# Designing a nanobody against a glutaredoxin from Alteromonadales

Target glutaredoxin (possibly one domain of the protein): MNKTPTQEDSLTLYHFVGCPFCTIAISPIKKLNLNVEMRDTMQNPQYRAELVKAMGRGTVPVLKIVAKDGTEKWLPESRDIAKYLEQKYG

Starting nanobody, numbered sequentially along the chain: QVQLVESGGGLVQPGGSLRLSCAASGSSGRLYPDGWYRQAPGEQRESVASMDINGGTNYADSVKGRFTISRDNAKNTVALQMNSLKPEDTAVYYCHAIYLDGDSAGSYWGQGTQVTVSS

A model of the two together, with the target as the first chain:
């Protein structure tokens, strides 16, 4: 049985409950047992504000990726997020 | 123009019933009402009831068995039947809708309707 590569990046998924596209991003998180902080943008206006500041819009899902050196990357669009997670950790 | 039209709020005695309704109008089909939230003064807005695209329902524990969410896809409406109302249910109730944008979704809120449960 192959194990998922060690997760060194800090992962945060901006989402809201009921978003149909968010489940596309969540599926590989569950399949690969990734440690991802979930930030619900409908329940917490501060999370929505962070997302708008970074992306210029409040649409979800968005994956925030923080490397060990502190470098941030913000990845939108459910299919791109799923592809990224499968490619890196799959 | 794109609008969420809410109705059905008001003043009711404890034990009474109200039915809230929310319809999306003027959209090109991109605005999809999916649920109800409420906010009491000094509190955060909380989920009350929602319905996913497969018809699955989710309810706050405090309303289970008393509130029923329903959806009419032909009219693009969502409704909340509220029975056995308690003073604790007093709040502004907001319709929520999903705004579809590519492989992403946004959220859109109605103006809110006041529900007051008082003797």
């Amino acid at each position: 049985m192959n194990k998922t590569p060690t997760q060194e990046d800090s992962l945060t998924l901006y989402h809201f409950v009921g978003c149909p596209f968010c489940t596309i991003a969540i599926s590989p998180i569950k399949k690969l047992n990734l440690n991802v902080e979930m930030r619900d943008t409908m329940q917490n206006p501060q999370y929505r504000a962070e997302l708008v500041k970074a992306m210029g819009r409040g649409t979800v899902p968005v994956l925030k990726i923080v490397a060990k050196d502190g470098t941030e990357k913000w990845l939108p669009e459910s299919r791109d997020i799923a592809k990224y997670l499968e490619q890196k950790y799959g | 123009q794109v609008q969420l039209v809410e109705s059905g709020g008001g003043l009711v005695q404890p034990g009474g019933s109200l039915r809230l309704s929310c319809a999306a109008s003027g959209s090109s089909g991109r605005l999809y009402p999916d649920g109800w939230y409420r906010q009491a003064p000094g509190e955060q807005r909380e989920s009350v009831a929602s319905m996913d695209i497969n018809g699955g329902t989710n309810y706050a524990d405090s309303v289970k068995g008393r509130f029923t969410i329903s959806r009419d896809n032909a009219k693009n409406t969502v409704a909340l039947q509220m029975n056995s109302l308690k003073p604790e249910d007093t709040a502004v109730y907001y319709c929520h809708a999903i705004y579809l944008d590519g492989d992403s979704a946004g959220s859109y809120w109605g103006q809110g309707t006041q529900v007051t449960v008082s003797s």

All structures and binding outcomes here come from computation, and none from measurement.

## H96Y

The binder's H96, in CDR3, packs against M42 in a target loop. What is the predicted effect of H96Y on binding, in brief?

Prediction: Strongly positive.

Y96 still rests on M42, so the contacts alone do not explain the gain. A larger aromatic ring may cover the greasy methionine better. This variant becomes the parent sequence, on which further swaps are made.

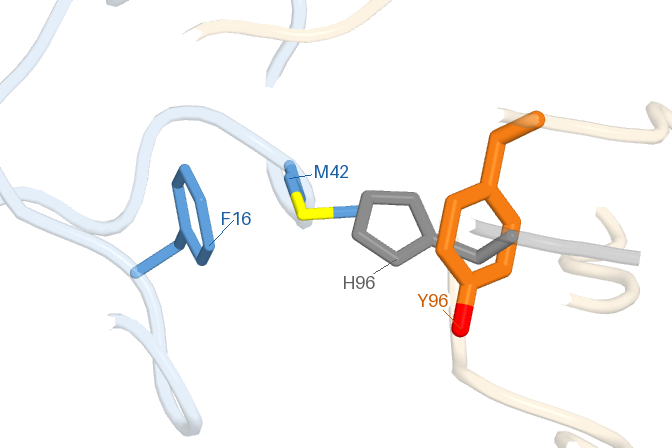
H96Y near the target's F16 and M42, with the old side chain gray, the new one orange and target residues blue. Each close-up shows one of several predicted models, with close polar atoms joined by dashes; the discussion ignores those that don't recur across predictions.

## D34N

The binder's D34, in CDR1, has no lasting contact with the target. Would ordering D34N be expected to give us a better binder?

Prediction: No, a roughly equivalent one.

N34 also stays clear of the target, which probably explains why removing the charge matters little. The parent sequence stands.

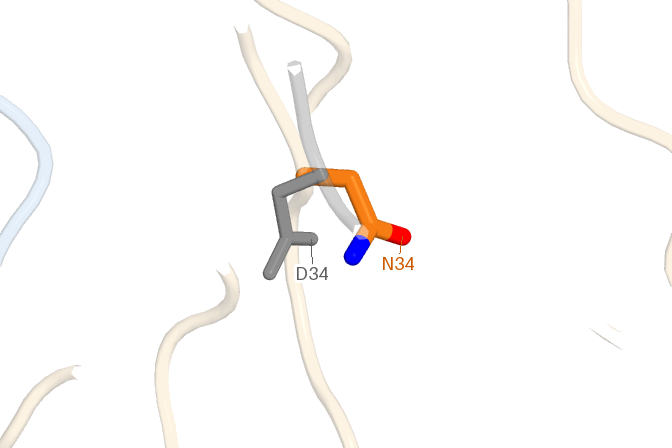
D34N, with no target residue close enough to draw.

## S104T

In CDR3, S104 hydrogen-bonds to the target's E77. Is the target predicted to be bound less tightly after S104T?

Prediction: No, about equally tightly.

T104 instead hydrogen-bonds to the target's T59 and packs against V60. The binder's D103 loses its backbone bond and packing with E77, and replaces L100 against the target's F21. Threonine keeps a hydroxyl, and the exchanges seem to balance. We keep serine.

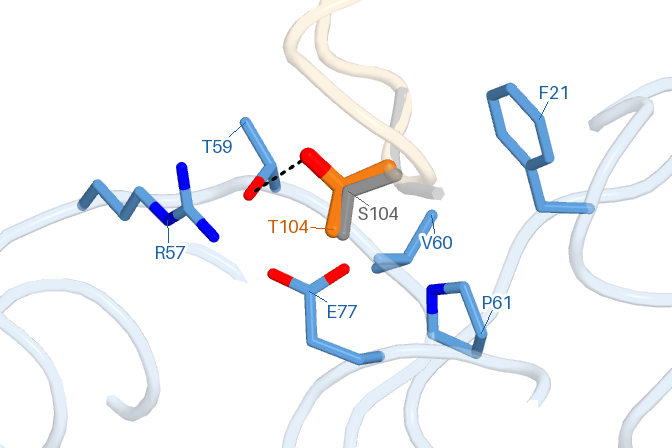
S104T among the target's F21, T59, V60 and E77.

## D34N and I53L

Neither D34 nor CDR2's I53 steadily touches the target. How should a variant with D34N and I53L bind compared with the parent sequence?

Prediction: It binds more weakly.

N34 grazes the target's G18, L53 packs against P20, and the binder's S107 gains contact with M42. These additions do not explain the loss. Since D34N alone is predicted to be neutral, I53L or the pairing may be responsible. Neither swap is kept.

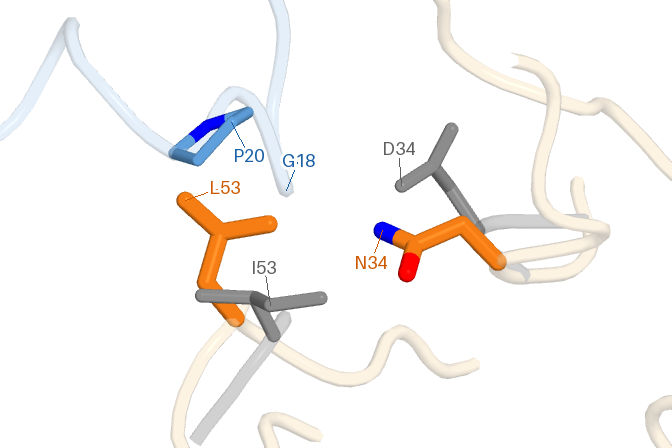
I53L and D34N near the target's G18 and P20, with the old binder laid onto the new pose.

## G102I, D103Y and S104Y

In CDR3, G102 brushes the target's F21 and E77, and S104 bonds to E77. D103 makes backbone hydrogen bonds with E77 and S78 and a salt bridge with R79, though it lies near E77's like charge. What is the predicted effect of G102I, D103Y and S104Y together?

Prediction: Strongly negative.

No reliable bound arrangement emerges. Bulky side chains may crowd this polar patch, but we cannot single out one swap. The variant is dropped.

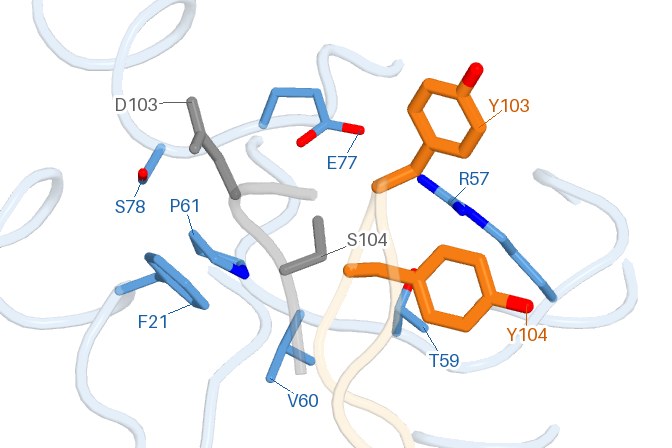
D103Y and S104Y near the target's F21, E77 and S78, with the variant laid onto the earlier design's pose.

## D52Y and G106L

CDR2's D52 makes no steady contact, and CDR3's G106 only skims the target's T59. Should we expect a better binder from ordering D52Y with G106L?

Prediction: No, a much worse one.

The placement on the target is too uncertain for contacts to explain the result or separate the swaps. The parent sequence stays.

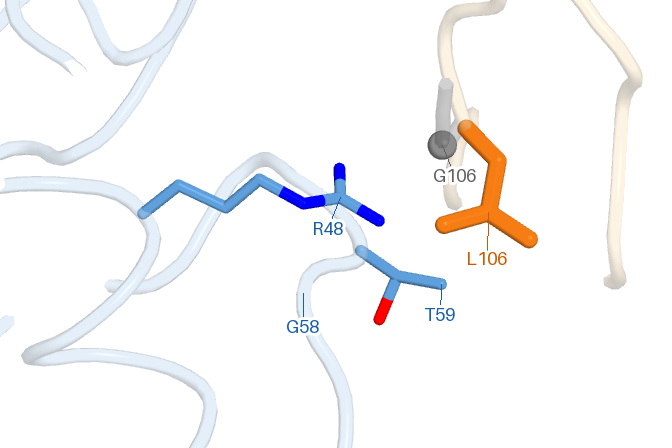
G106L beside the target's R48, G58 and T59.

## D34N, D52Y and D101I

The binder's D34 and D52 lack stable contacts, while CDR3's D101 forms a salt bridge with the target's R57. Is the target predicted to be bound less tightly after D34N, D52Y and D101I?

Prediction: No, more tightly.

N34 hydrogen-bonds to the backbone of the target's G18, and Y52 packs against G18 and P20. I101 gives up the salt bridge and only grazes R57 and E77. In the binder's framework, Y37 gains hydrogen bonds to the target's V17 backbone and D40, and R45 gains a backbone bond with Q43.

A better fit around G18 plausibly outweighs the lost bridge, though credit belongs to the set. All three swaps enter the parent sequence.

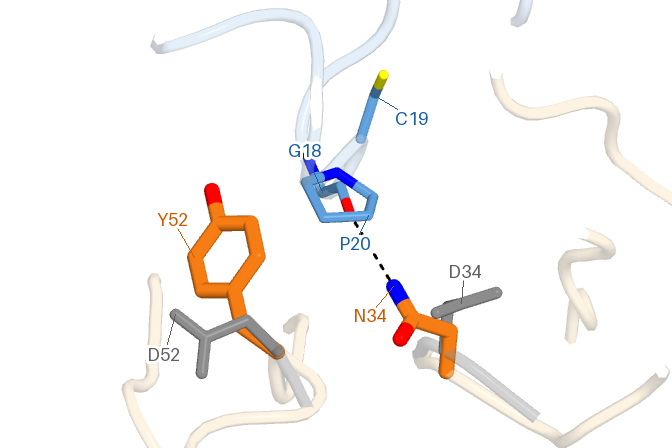
D52Y and D34N by the target's G18, C19 and P20, with the old binder laid onto the new pose.

## G106L

The binder's G106 now lightly touches the target's F16 and T59. How should the G106L variant bind compared with the parent sequence?

Prediction: It binds about as the parent sequence does.

L106 packs against the target's G58 and T59 without apparent benefit. Leucine is tolerated here alongside Y52, so that pair's earlier predicted failure seems to depend on the surrounding sequence. Glycine stays.

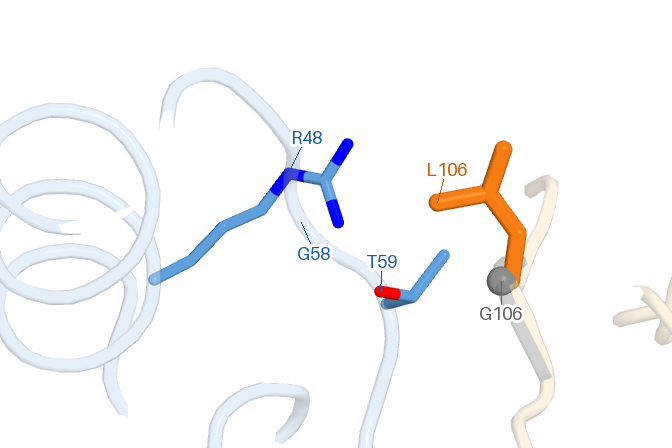
G106L next to the target's R48, G58 and T59.

## S104V

The binder's S104 still hydrogen-bonds to the target's E77. What is the predicted effect of S104V?

Prediction: Strongly negative.

V104 packs against the target's T59, V60 and E77 but forms no side-chain hydrogen bond. Elsewhere, the binder's I53 gains packing on P20 and R45 loses its bond with Q43. Valine resembles threonine in shape, and threonine was tolerated in an earlier parent sequence, so the missing hydroxyl is the likely cause. Serine stays.

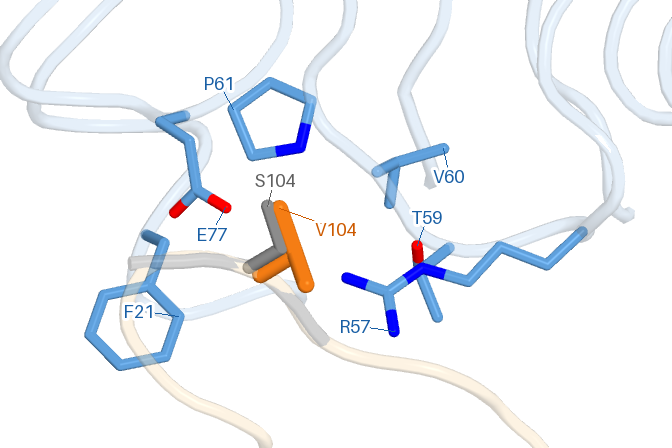
S104V among the target's T59, V60, P61 and E77.

## I98M

CDR3's I98 packs against the target's F16 and P20. Would ordering I98M be expected to improve our binder?

Prediction: No, it gives a much worse binder.

M98 touches the same residues, but the binder's N34 and R45 lose their bonds with G18 and Q43. Branched, compact isoleucine may seat this region better than flexible methionine can. We retain I98.

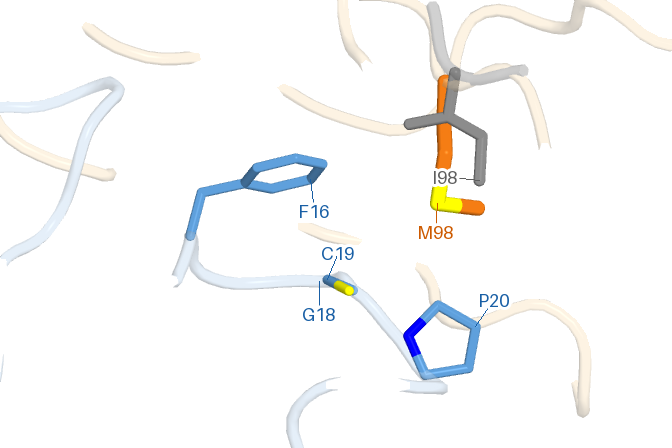
I98M beside the target's F16, G18, C19 and P20.

## S50F and D103S

CDR2's S50 skims the target's V17 and G18. The binder's D103 contacts F21 and E77 through R79, including the R79 salt bridge. Is the target predicted to be bound less tightly after S50F and D103S?

Prediction: Yes, less tightly.

F50 packs against V17 and G18. S103 hydrogen-bonds along E77 to R79 but cannot make the salt bridge. The binder's N34, Y37 and R45 lose their bonds with G18, V17 and Q43. Either the lost charge or crowding by phenylalanine could be responsible, and neither swap is kept.

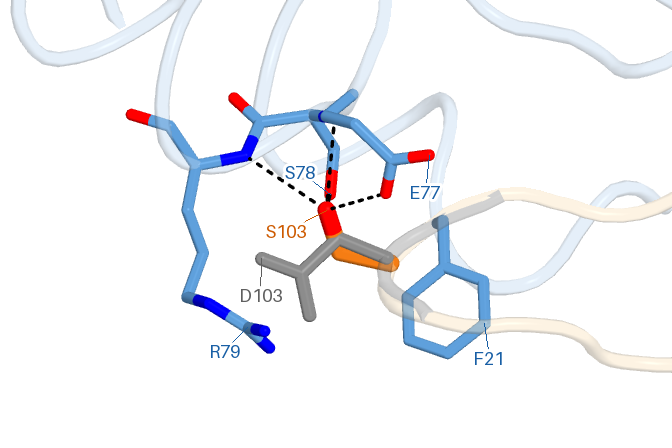
D103S near the target's F21, E77, S78 and R79.

## I98M and G106L

The binder's I98 rests on the target's F16 and P20, while G106 brushes F16 and T59. How should a variant with I98M and G106L compare with the parent sequence?

Prediction: It binds more weakly.

M98 keeps its partners, L106 meets G58 and T59, and the binder's A105 gains packing on F16. The single swaps point to methionine as the likely liability, perhaps softened by the added packing. The parent sequence is unchanged.

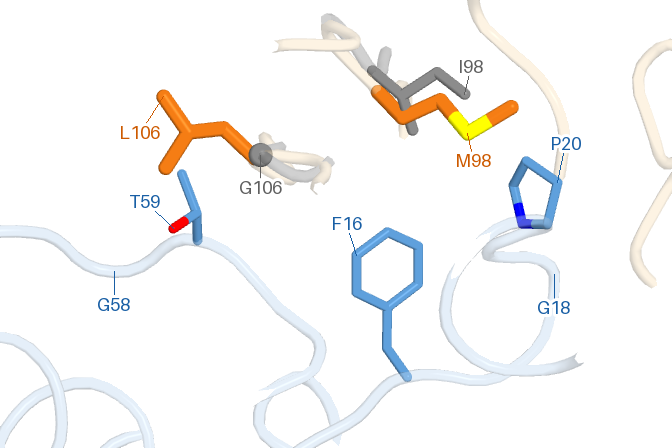
I98M and G106L with the target's F16, P20, G58 and T59.

## N34L, S50G and Y52K

The binder's N34 bonds to the target's G18 backbone, S50 grazes V17 and G18, and Y52 lies against G18 and P20. What is the predicted effect of N34L, S50G and Y52K?

Prediction: Strongly negative.

None of the new residues holds a steady contact. The binder's Y37 also loses its V17 bond, and R45 leaves Q43. Together the swaps appear to release the loop around G18, and we discard them.

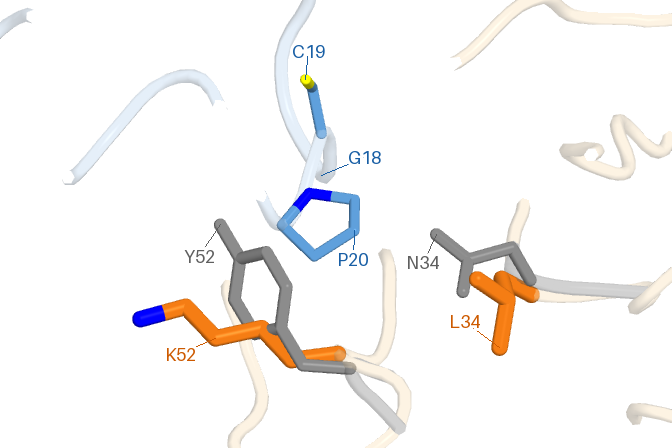
Y52K and N34L near the target's G18, C19 and P20.

## I53L and S107A

The binder's I53 just reaches the target's P20, and CDR3's S107 packs against F16 and M42. Should ordering I53L with S107A be expected to give a better binder?

Prediction: Yes, a better binder.

Both positions keep their contacts, and the binder's R45 loses its Q43 bond, so the contacts do not explain the gain. Alanine may suit the nonpolar F16 and M42 better than serine, but neither swap is tested alone. Both join the parent sequence.

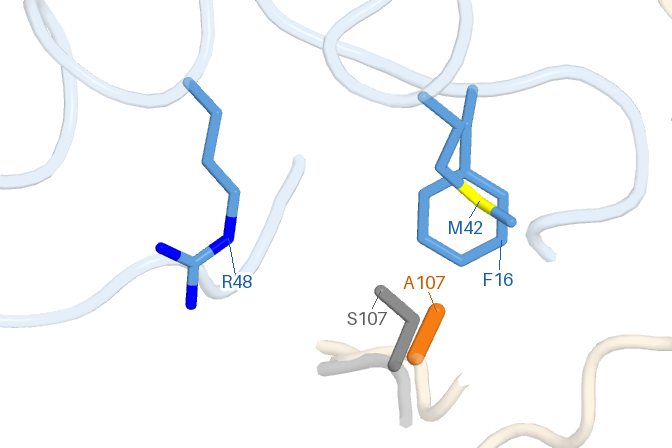
S107A beside the target's F16, M42 and R48.

## N34K, Y96L and S104D

The binder's N34 bonds to the target's G18, and S104 to E77. Y96 now packs against F16 and M42 and bonds to the V17 backbone. Is the target predicted to be bound less tightly after N34K, Y96L and S104D?

Prediction: Yes, far less tightly.

No dependable complex is modelled. Leucine lacks tyrosine's ring and hydroxyl, aspartate may repel E77, and lysine may fit poorly by G18. We cannot separate these possibilities, and the variant is set aside.

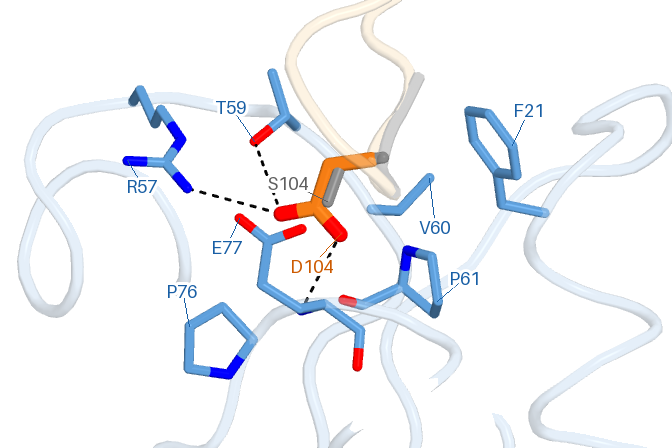
S104D among the target's T59, V60, P76 and E77.

## A105G

CDR3's A105 makes a backbone-to-backbone hydrogen bond with the target's V60. How should the A105G variant bind compared with the parent sequence?

Prediction: It binds much more weakly.

G105 keeps that bond, leaving the loss unexplained by contacts. Removing the methyl group may loosen the loop or leave a small gap. Alanine stays.

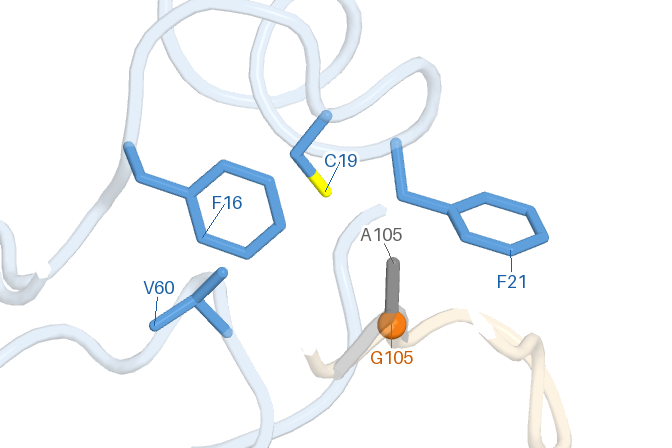
A105G near the target's F16, C19, F21 and V60.

## Y52D and L100A

The binder's Y52 packs against the target's G18, and CDR3's L100 against F21. What is the predicted effect of Y52D with L100A?

Prediction: Strongly negative.

D52 has no lasting contact. A100 still touches F21, as A105 now does too. The binder's N34 loses its G18 bond, and Y37 its bonds to V17 and D40. Shrinking both side chains probably unsettles the fit, though their shares are unclear. Neither swap is adopted.

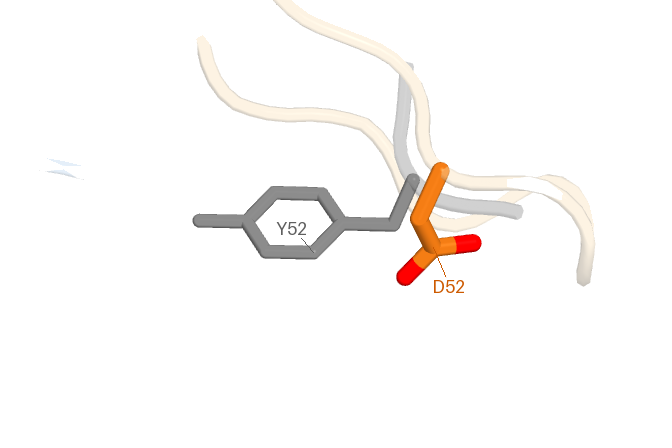
Y52D with the old binder laid onto the new pose and no target residue close enough to draw.

## Y52D

Again the binder's Y52 starts against the target's G18. Would ordering Y52D alone be expected to give us a better binder?

Prediction: No, a much worse one.

D52 makes no steady contact, and the binder's Y37 stops packing against D40. This isolates position 52. A flat ring likely lies well over glycine's exposed backbone, where a short, charged aspartate offers little. Tyrosine stays.

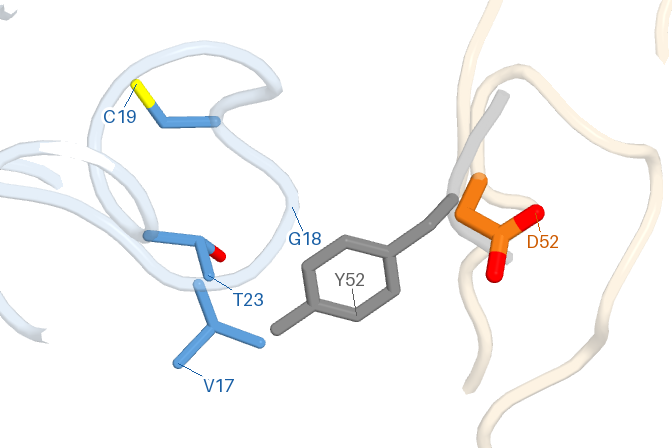
Y52D near the target's V17, G18, C19 and T23.

## S50F, Y52P and Y96F

The binder's S50 brushes the target's V17 and G18, Y52 covers G18, and Y96 contacts F16, M42 and the V17 backbone. Is the target predicted to be bound less tightly after S50F, Y52P and Y96F?

Prediction: Yes, far less tightly.

F50 packs against V17 and G18, P52 loses contact, and F96 retains only M42. The binder's Q44 gains packing on Q43, but N34 loses its G18 bond and Y37 its packing on D40. Losing Y52 may be enough to explain this, although the other swaps could contribute. The parent sequence stands.

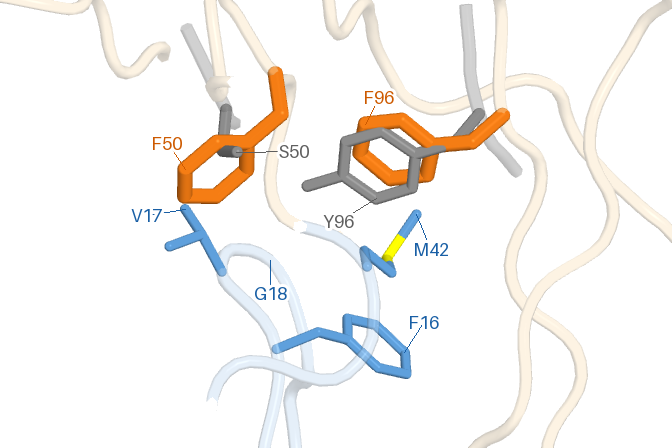
Y96F and S50F with the target's F16, V17, G18 and M42.

## The resulting design

The best design carries D34N, D52Y, I53L, H96Y, D101I and S107A. It is predicted to bind far better than the starting nanobody, with a confidently modelled interface.

Its sequence: QVQLVESGGGLVQPGGSLRLSCAASGSSGRLYPNGWYRQAPGEQRESVASMYLNGGTNYADSVKGRFTISRDNAKNTVALQMNSLKPEDTAVYYCYAIYLIGDSAGAYWGQGTQVTVSS

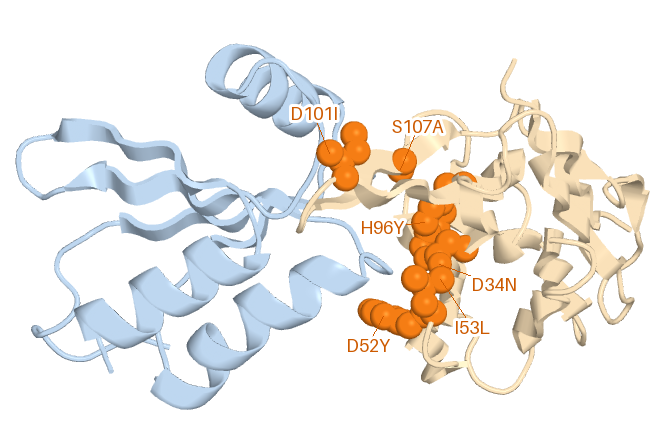
The whole final complex, with the target pale blue, the binder pale orange and side chains that differ from the start as orange spheres.

## What this target wants

The predictions favor nonpolar cover for the target's F16, P20, F21 and M42, supplied by the binder's Y96, I98, L100, A107 and framework W109. Tyrosine at 96 and isoleucine at 98 have direct support from single swaps.

Around the target's V17 and G18, they favor a tyrosine ring at binder position 52, with N34, Y37 and Y96 hydrogen-bonding to the target's backbone.

Along the target's V60 and E77 to R79, they favor alanine at binder position 105 and a small hydroxyl-bearing residue at 104. D103 pairs with R79, though its value is never tested alone.

The predictions argue against aspartate at 52, methionine at 98, valine at 104, glycine at 105, and loading positions 102 to 104 with bulky residues together. Extra packing alone does not reliably improve predicted binding, and a swap's effect can depend on the sequence around it.